A tryptophan, set between two cysteines at the start of a helix, was the most distinctive residue of the site on the target, a glutaredoxin. The binder was a helical miniprotein of 67 residues. All structures and outcomes here were computed, so they are plausible predictions that no experiment has checked.

Target sequence: MEKITGRNAGEIKLYALSTCGWCRLTRQLLAELGVAYEFEYVDLLTGDERAKALKALAALNPSSSFPTMVIRGNKVIIGYKEAEIREVLKA

Starting binder: GDDEDFDIPAMARGFAAFVREELEEHKPKNRERAERLIELARRAKTMRTYSRYQRELIRILIRIIMQ

Folding the sequences together gives this model.
Amino acid sequence: MEKITGRNAGEIKLYALSTCGWCRLTRQLLAELGVAYEFEYVDLLTGDERAKALKALAALNPSSSFPTMVIRGNKVIIGYKEAEIREVLKA
Amino acid sequence: GDDEDFDIPAMARGFAAFVREELEEHKPKNRERAERLIELARRAKTMRTYSRYQRELIRILIRIIMQ
């Protein structure tokens, strides 16, 4: 995953698509909040790496949608949920 | 909100390319539903409709990968 520096609000992992407008908005929100996070553009992966990412997404998100954010290994936010993201990650 | 300007046709084309790469890699015996959903997503007029078809397509891909 690509790492973005910022304040430590816990582990944050974002599964995204490079062609997804909601994913772009989610990254813009994370940048506004200034939090450190990791993300992956699953559509830019190839071969086994892409398959592993899709399997990880399937285990986390039965709805199978992008974006999917995992916070502190146990909180899953599916889709662009601006109010929820702000609340969970506020300083 | 929902006042962001999205280029749905461009997003649908990029997503379709992604889906078709996975279909080519895994060669499922029936890809007809995925192709229909790609076309529906391409013609979507709203982000709500587009997002619904994208979600269905990702579910199909995950089933193919996990068998």

Each variant was made from, and compared with, the best design so far, called the incumbent. Changed residues always belong to the binder, and the partners they touched belong to the target.

## Variant 1: Arg55Lys/Arg59Glu/Ile62Arg

In the binder's third helix, Arg55 rested on the target's Ser65, Arg59 on Ser64 and Ile62 on Ala58. Changing all three left the design behind in the prediction, without a reliable placement on the target. Putting charge at the nonpolar Ile62 contact may have contributed.

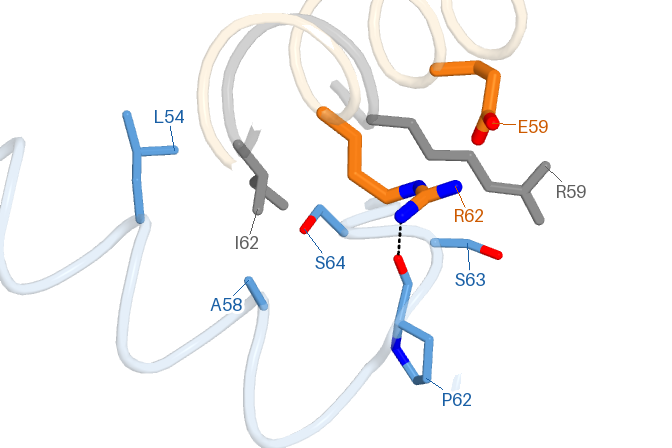
Ile62Arg and Arg59Glu, with old side chains in gray, new ones in orange, and target residues including Leu54, Ala58 and Ser64 in blue. Each close-up shows one of several predicted models, with close polar atoms joined by dashes; the text follows the consensus of the predictions, so the two can differ.

## Variant 2: Phe18Tyr/Gln54Thr/Arg59Ala

Phe18, in the first helix, lay against the target's Asp43, Arg50 and Leu54. In the third, Gln54 grazed Leu17 and Phe66, and Arg59 met Ser64. Together the changes were expected to hurt. No dependable complex emerged, and the added hydroxyl could not be judged apart from the two shortened side chains.

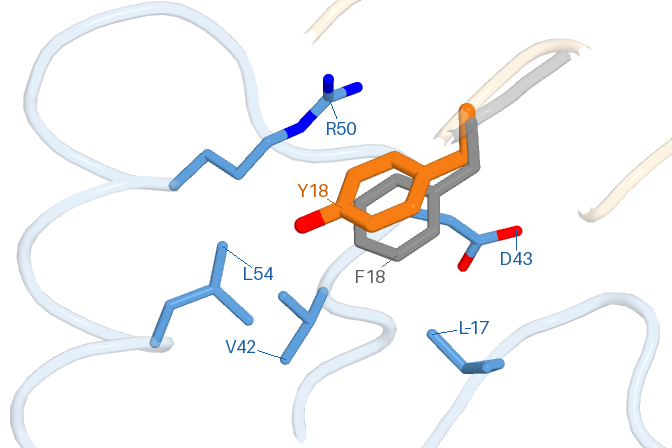
Phe18Tyr laid onto the incumbent's pose, beside target Asp43, Arg50 and Leu54.

## Variant 3: Phe18Pro/Ser51Tyr

Proline replaced the ring beside target Arg50, and tyrosine replaced a third-helix serine that hydrogen-bonded to Trp22. The pair came out behind, with its position on the target uncertain. Proline could have disrupted the first helix, and tyrosine may have been too large for the serine's place.

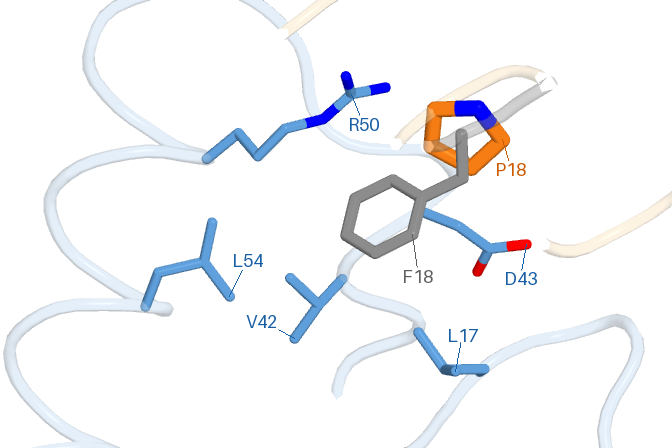
Phe18Pro superimposed on the earlier pose, near target Asp43, Arg50 and Leu54.

## Variant 4: Phe18Gln/Met47Ala

This variant altered both Phe18, next to target Asp43 and Arg50, and Met47, which leaned on Trp22 from the third helix. The prediction put it behind and gave no trustworthy arrangement. Losing nonpolar surface at two separate patches was a plausible cause.

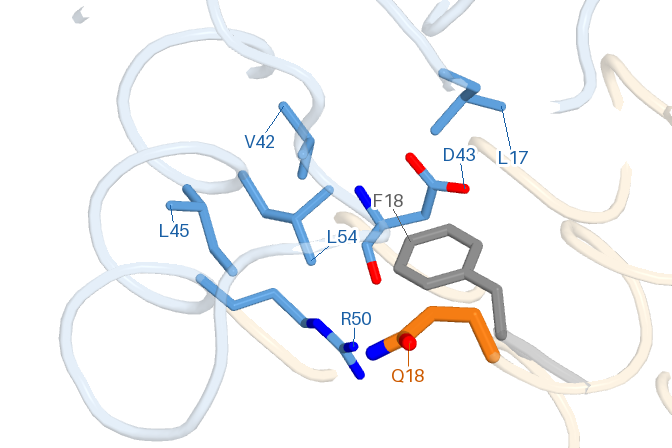
Phe18Gln overlaid on the incumbent's pose, with target Val42, Asp43 and Arg50.

## Variant 5: Phe6Thr/Glu22Asp

Phe6, in the binder's opening loop, covered the target's Gly21, Trp22 and Leu25, while Glu22 in the first helix formed a salt bridge with Arg50. Shortening both was expected to hurt. The new contacts could not be established, but threonine offered less surface, and aspartate may have lacked the reach for the bridge.

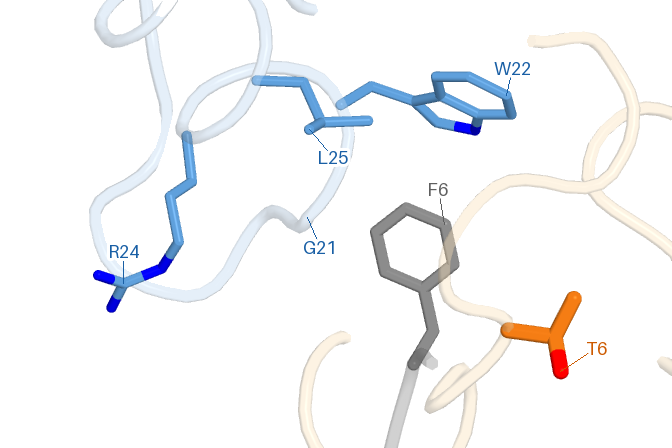
Phe6Thr beside target Gly21, Trp22, Arg24 and Leu25.

## Variant 6: Phe6Tyr/Ile58Asn

The ring next to target Trp22 gained a hydroxyl, and Ile58, which met Ser64 and Phe66 from the third helix, became polar. This design fell behind in the prediction and could not be placed with confidence. Asparagine was probably a poor neighbour for the target's phenylalanine, though its effect was not isolated.

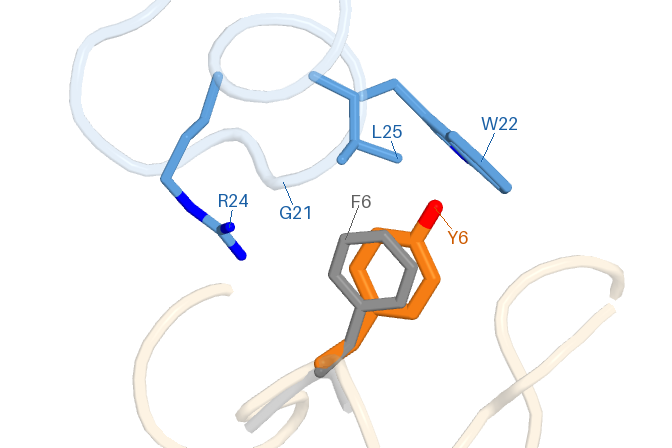
Phe6Tyr laid onto the earlier pose, near target Gly21, Trp22 and Leu25.

## Variant 7: Phe18Tyr/Ile65Met

Both original residues touched the target's Leu54, and Ile65, late in the third helix, also reached Lys55. Their replacement was expected to hurt. Although the changes were chemically modest, the model settled on no clear complex, leaving no contacts to explain the result.

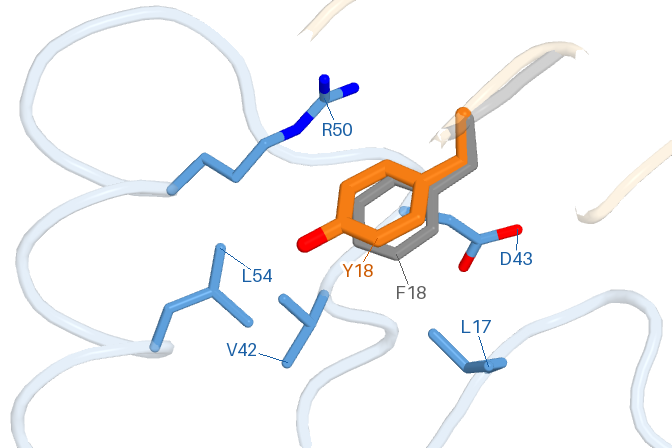
Phe18Tyr superimposed on the incumbent's pose, among target Leu17, Arg50 and Leu54.

## Variant 8: Met11Thr/Phe18Lys/Arg55Ser

Met11, in the first helix, lay over the target's Thr19 and Cys20, Phe18 adjoined Arg50, and Arg55 touched Ser65. The variant came out behind, its docking unresolved. Lysine may have been repelled by Arg50, while the two smaller residues could have left gaps.

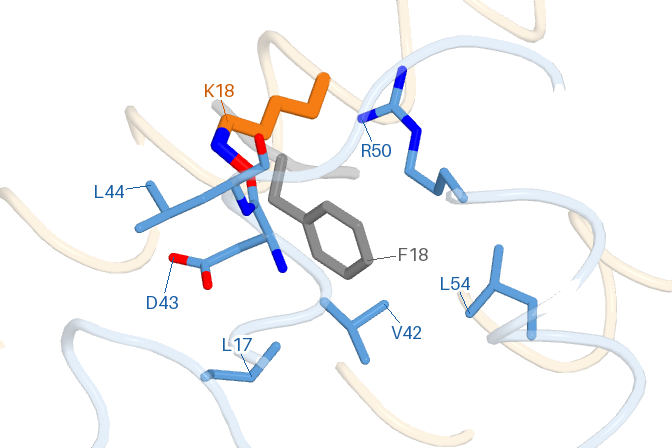
Phe18Lys with target Asp43, Arg50 and Leu54.

## Variant 9: Phe18His/Arg59Leu/Ile62Leu

Histidine replaced the ring against target Asp43 and Arg50, and leucines replaced the residues touching Ser64 and Ala58. The incumbent stayed ahead in the prediction. With no credible geometry for the variant, the more polar ring and the reshaped third-helix surface both remained possible causes.

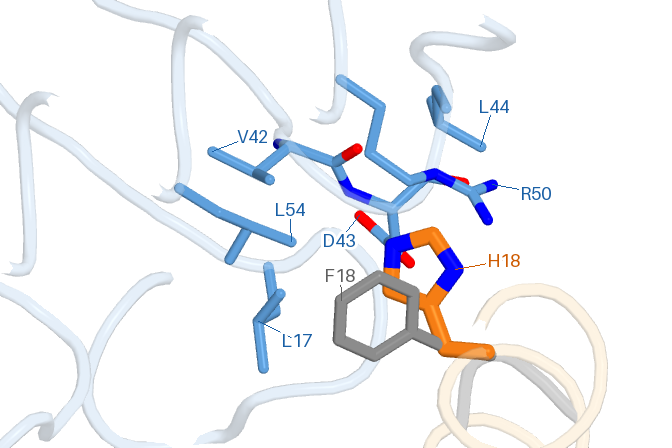
Phe18His overlaid on the earlier pose, near target Asp43, Arg50 and Leu54.

## Variant 10: Glu4Arg/Phe18Leu

Glu4, in the opening loop, had no lasting partner, whereas Phe18 touched the target's Asp43, Arg50 and Leu54. The prediction came out about level, and the starting design was retained. Leu18 fitted against Val42, Asp43 and Arg50, and Arg4 stayed free. Elsewhere, binder Gln54 gained a hydrogen bond to the Phe66 backbone, while Ile58 lost Ser64 and Ile65 lost Lys55. An aromatic ring therefore seemed dispensable at position 18, at least in this pairing.

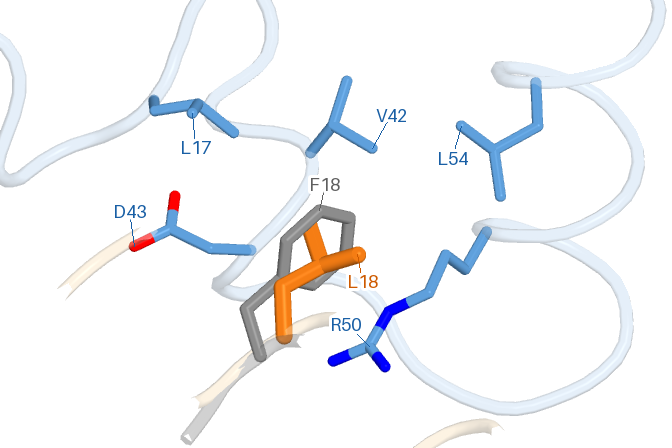
Phe18Leu beside target Val42, Asp43 and Arg50.

## Variant 11: Arg48Tyr/Met66Leu

These changes lay at opposite ends of the third helix, where Arg48 had no stable contact and Met66 rested on the target's Lys55. The variant came out far ahead in the prediction and became the incumbent.

Tyr48 now lay against target Trp22, and Leu66 kept the Lys55 contact. Binder Phe6 exchanged Trp22 for Arg24, Phe15 gained Thr19 and Met47 gained Gly21, while Phe18 and Ile65 lost Leu54. Giving the tryptophan an aromatic neighbour was a plausible source of the gain, but leucine's less flexible side chain may also have mattered, and neither change was tried alone.

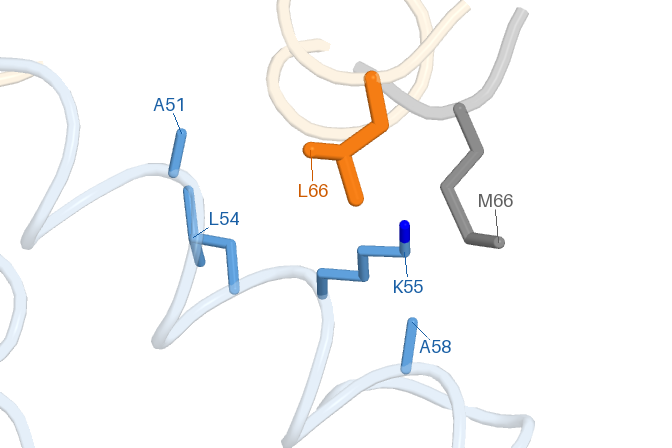
Met66Leu with target Ala51, Leu54, Lys55 and Ala58.

## Variant 12: Phe15Leu/Phe18Val/Leu66Ile

In the new incumbent, first-helix Phe15 touched the target's Leu17 and Thr19, Phe18 met Asp43 and Arg50, and Leu66 met Lys55. The three changes were expected to hurt greatly, and no reliable complex was found. All preserved nonpolar character, suggesting that size and branching mattered too.

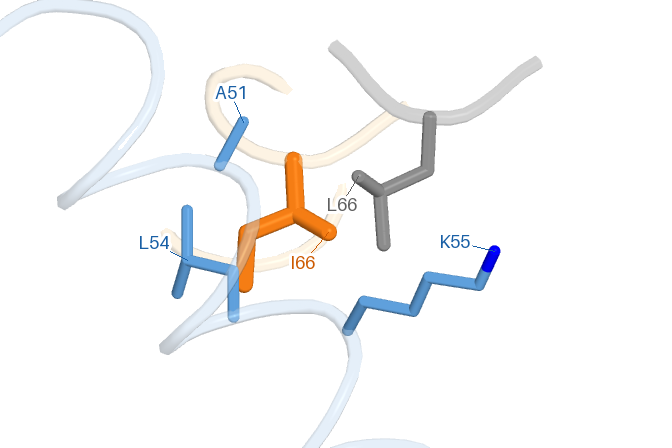
Leu66Ile laid onto the incumbent's pose, beside target Ala51, Leu54 and Lys55.

## Variant 13: Met11Phe/Phe18Met/Ser51Asp

Met11 by now contacted the target's Thr19 and Arg24, Phe18 remained on Asp43 and Arg50, and Ser51 hydrogen-bonded to Trp22. The prediction placed this variant far behind and left its orientation in doubt. A rigid ring may have crowded the Thr19 loop, or aspartate may have been costly to bury beside the tryptophan.

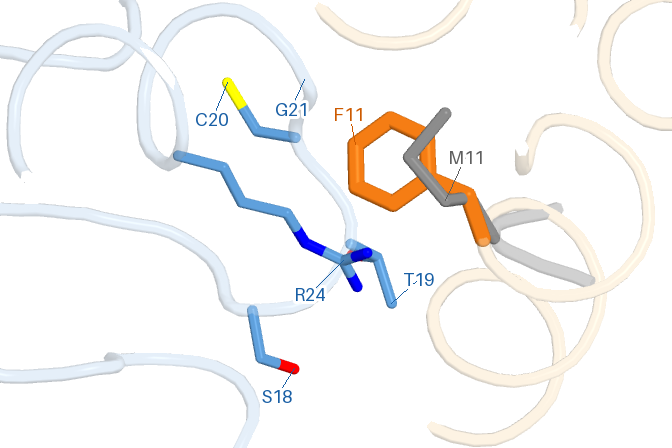
Met11Phe superimposed on the earlier pose, near target Thr19, Cys20 and Arg24.

## Variant 14: Gly14Ala/Glu25Lys/Lys27Arg

Gly14, in the first helix, only brushed the target's Thr19. Neither Glu25 in that helix nor Lys27 in the following loop had a steady partner. The combination was expected to help, and all three changes were carried forward. Ala14 still only skimmed Thr19, Lys25 just reached Gly47, and Arg27 remained free, so the contacts did not explain the gain. Alanine may have steadied the helix, as it often does in place of glycine.

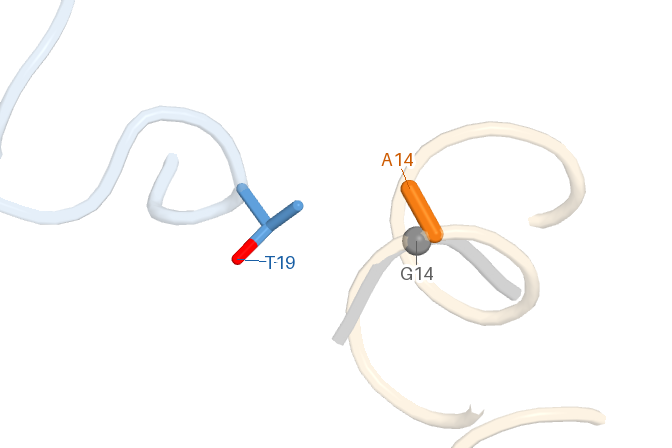
Gly14Ala next to target Thr19.

## Variant 15: Met11Glu/Met47Lys/Leu66Arg

Charges replaced three nonpolar residues: Met11 on the target's Thr19 and Arg24, Met47 on Gly21 and Trp22, and Leu66 on Lys55. The result came out far behind in the prediction, and the binder shifted.

Glu11 met Thr19 and Cys20 and hydrogen-bonded to the Gly21 backbone, Lys47 kept Trp22, and Arg66 merely grazed Ala58. The binder's Asp5 backbone bonded to Arg24, Phe6 moved from Arg24 to Trp22, and Ala14 settled on Thr19, but Phe15 left Thr19 and Glu22 lost its packing against Arg50. The new hydrogen bonds apparently could not repay the loss of nonpolar fit.

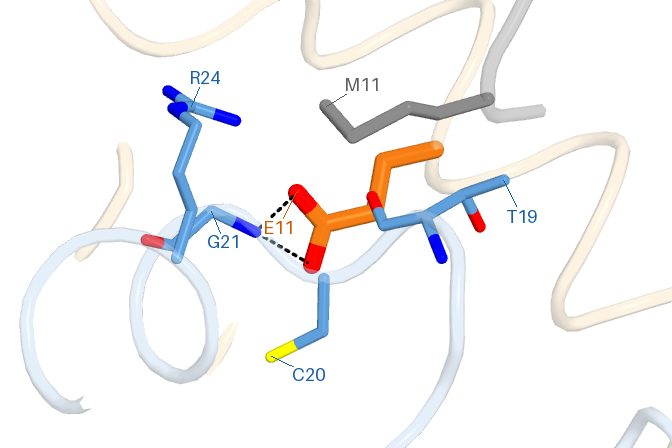
Met11Glu with target Thr19, Cys20, Gly21 and Arg24.

## Variant 16: Asn30Asp/Gln54His

Asn30 lay in a loop without a regular partner. Gln54 nestled against the target's Leu17 and Cys20 and hydrogen-bonded to both the backbone and side chain of Thr19. Changing the pair was expected to hurt severely. His54 kept those bonds and touched Thr19 and Cys20, but lost Leu17, while Asp30 stayed free. So small a difference hardly explained the drop, and an effect on the binder's loop could not be excluded.

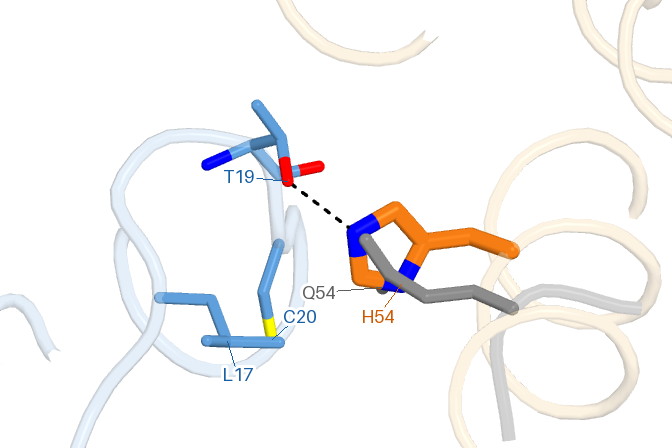
Gln54His beside target Leu17, Thr19 and Cys20.

## Variant 17: Tyr50Thr/Gln54Trp/Ile58Asn

On successive turns of the third helix, Tyr50 and Gln54 hydrogen-bonded to the target's Thr19, and Ile58 lay against Leu17 and Phe66. The incumbent remained far ahead, and the variant had no convincing modelled placement. Threonine was probably too short to reach the loop, tryptophan too bulky and asparagine too polar, although their shares could not be separated.

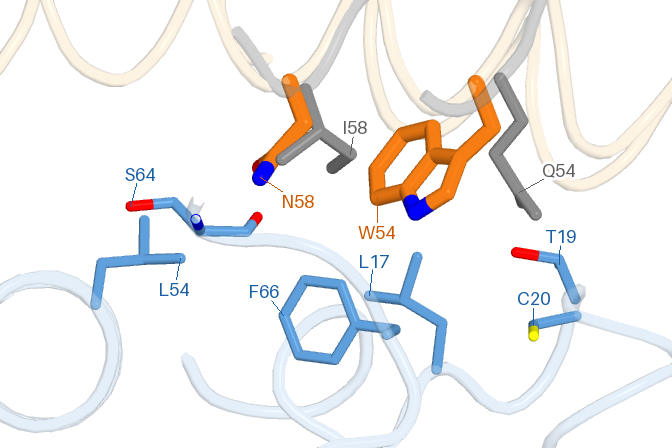
Gln54Trp and Ile58Asn overlaid on the incumbent's pose, with target Leu17, Thr19, Cys20 and Phe66.

## Variant 18: Gln54Arg/Leu66Met

Arginine replaced the glutamine bonded to target Thr19, and the leucine on Lys55 reverted to methionine. This variant came out far behind in the prediction, with no well-defined complex. A long, charged side chain may not have fitted the glutamine's niche, though the reversion could also have contributed.

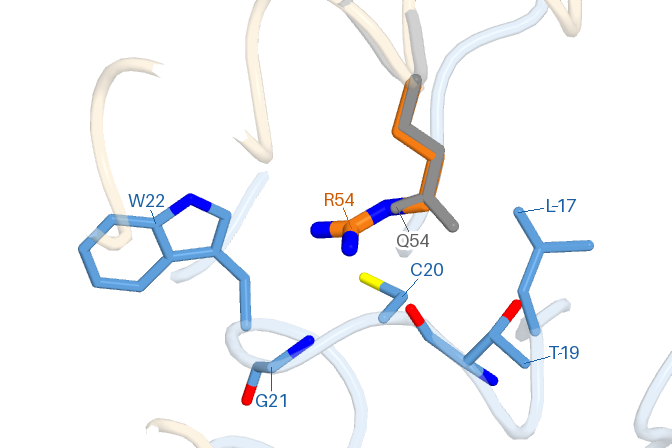
Gln54Arg laid onto the earlier pose, near target Leu17, Thr19, Cys20 and Trp22.

## The resulting design

The best design was variant 14, which carried Gly14Ala/Glu25Lys/Lys27Arg/Arg48Tyr/Met66Leu. It came out far ahead of the start in the prediction, with a confidently modelled interface.

Final binder: GDDEDFDIPAMARAFAAFVREELEKHRPKNRERAERLIELARRAKTMYTYSRYQRELIRILIRIILQ

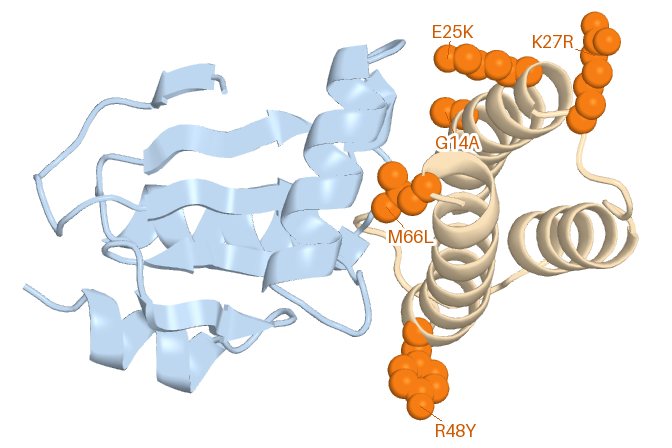
The whole final complex, with the target in pale blue, the binder in pale orange and the side chains that differ from the start as orange spheres.

Around the target's Gly21, Trp22 and Arg24, the predictions favored nonpolar cover from binder Phe6, Met11 and Met47, with a small hydrogen-bonding serine at 51. The largest gain paired an aromatic residue at 48 with leucine at 66. At the target's Thr19 loop, they favored hydrogen bonds from Tyr50 and Gln54, with Phe15 alongside. Binder Ile58, Ile62, Ile65 and Leu66 formed an aliphatic strip across target Leu17, Phe66, Leu54 and Lys55. The target's Arg50 was met by salt bridges from Glu21 and Glu22 and by a nonpolar residue at 18, either phenylalanine or, in one level variant, leucine.

The predictions disfavored combinations that put charged or polar residues at the nonpolar contacts, placed proline in the first helix, or replaced binder Ser51 or Gln54. Because every variant combined changes, these preferences applied more firmly to groups of residues than to any single position.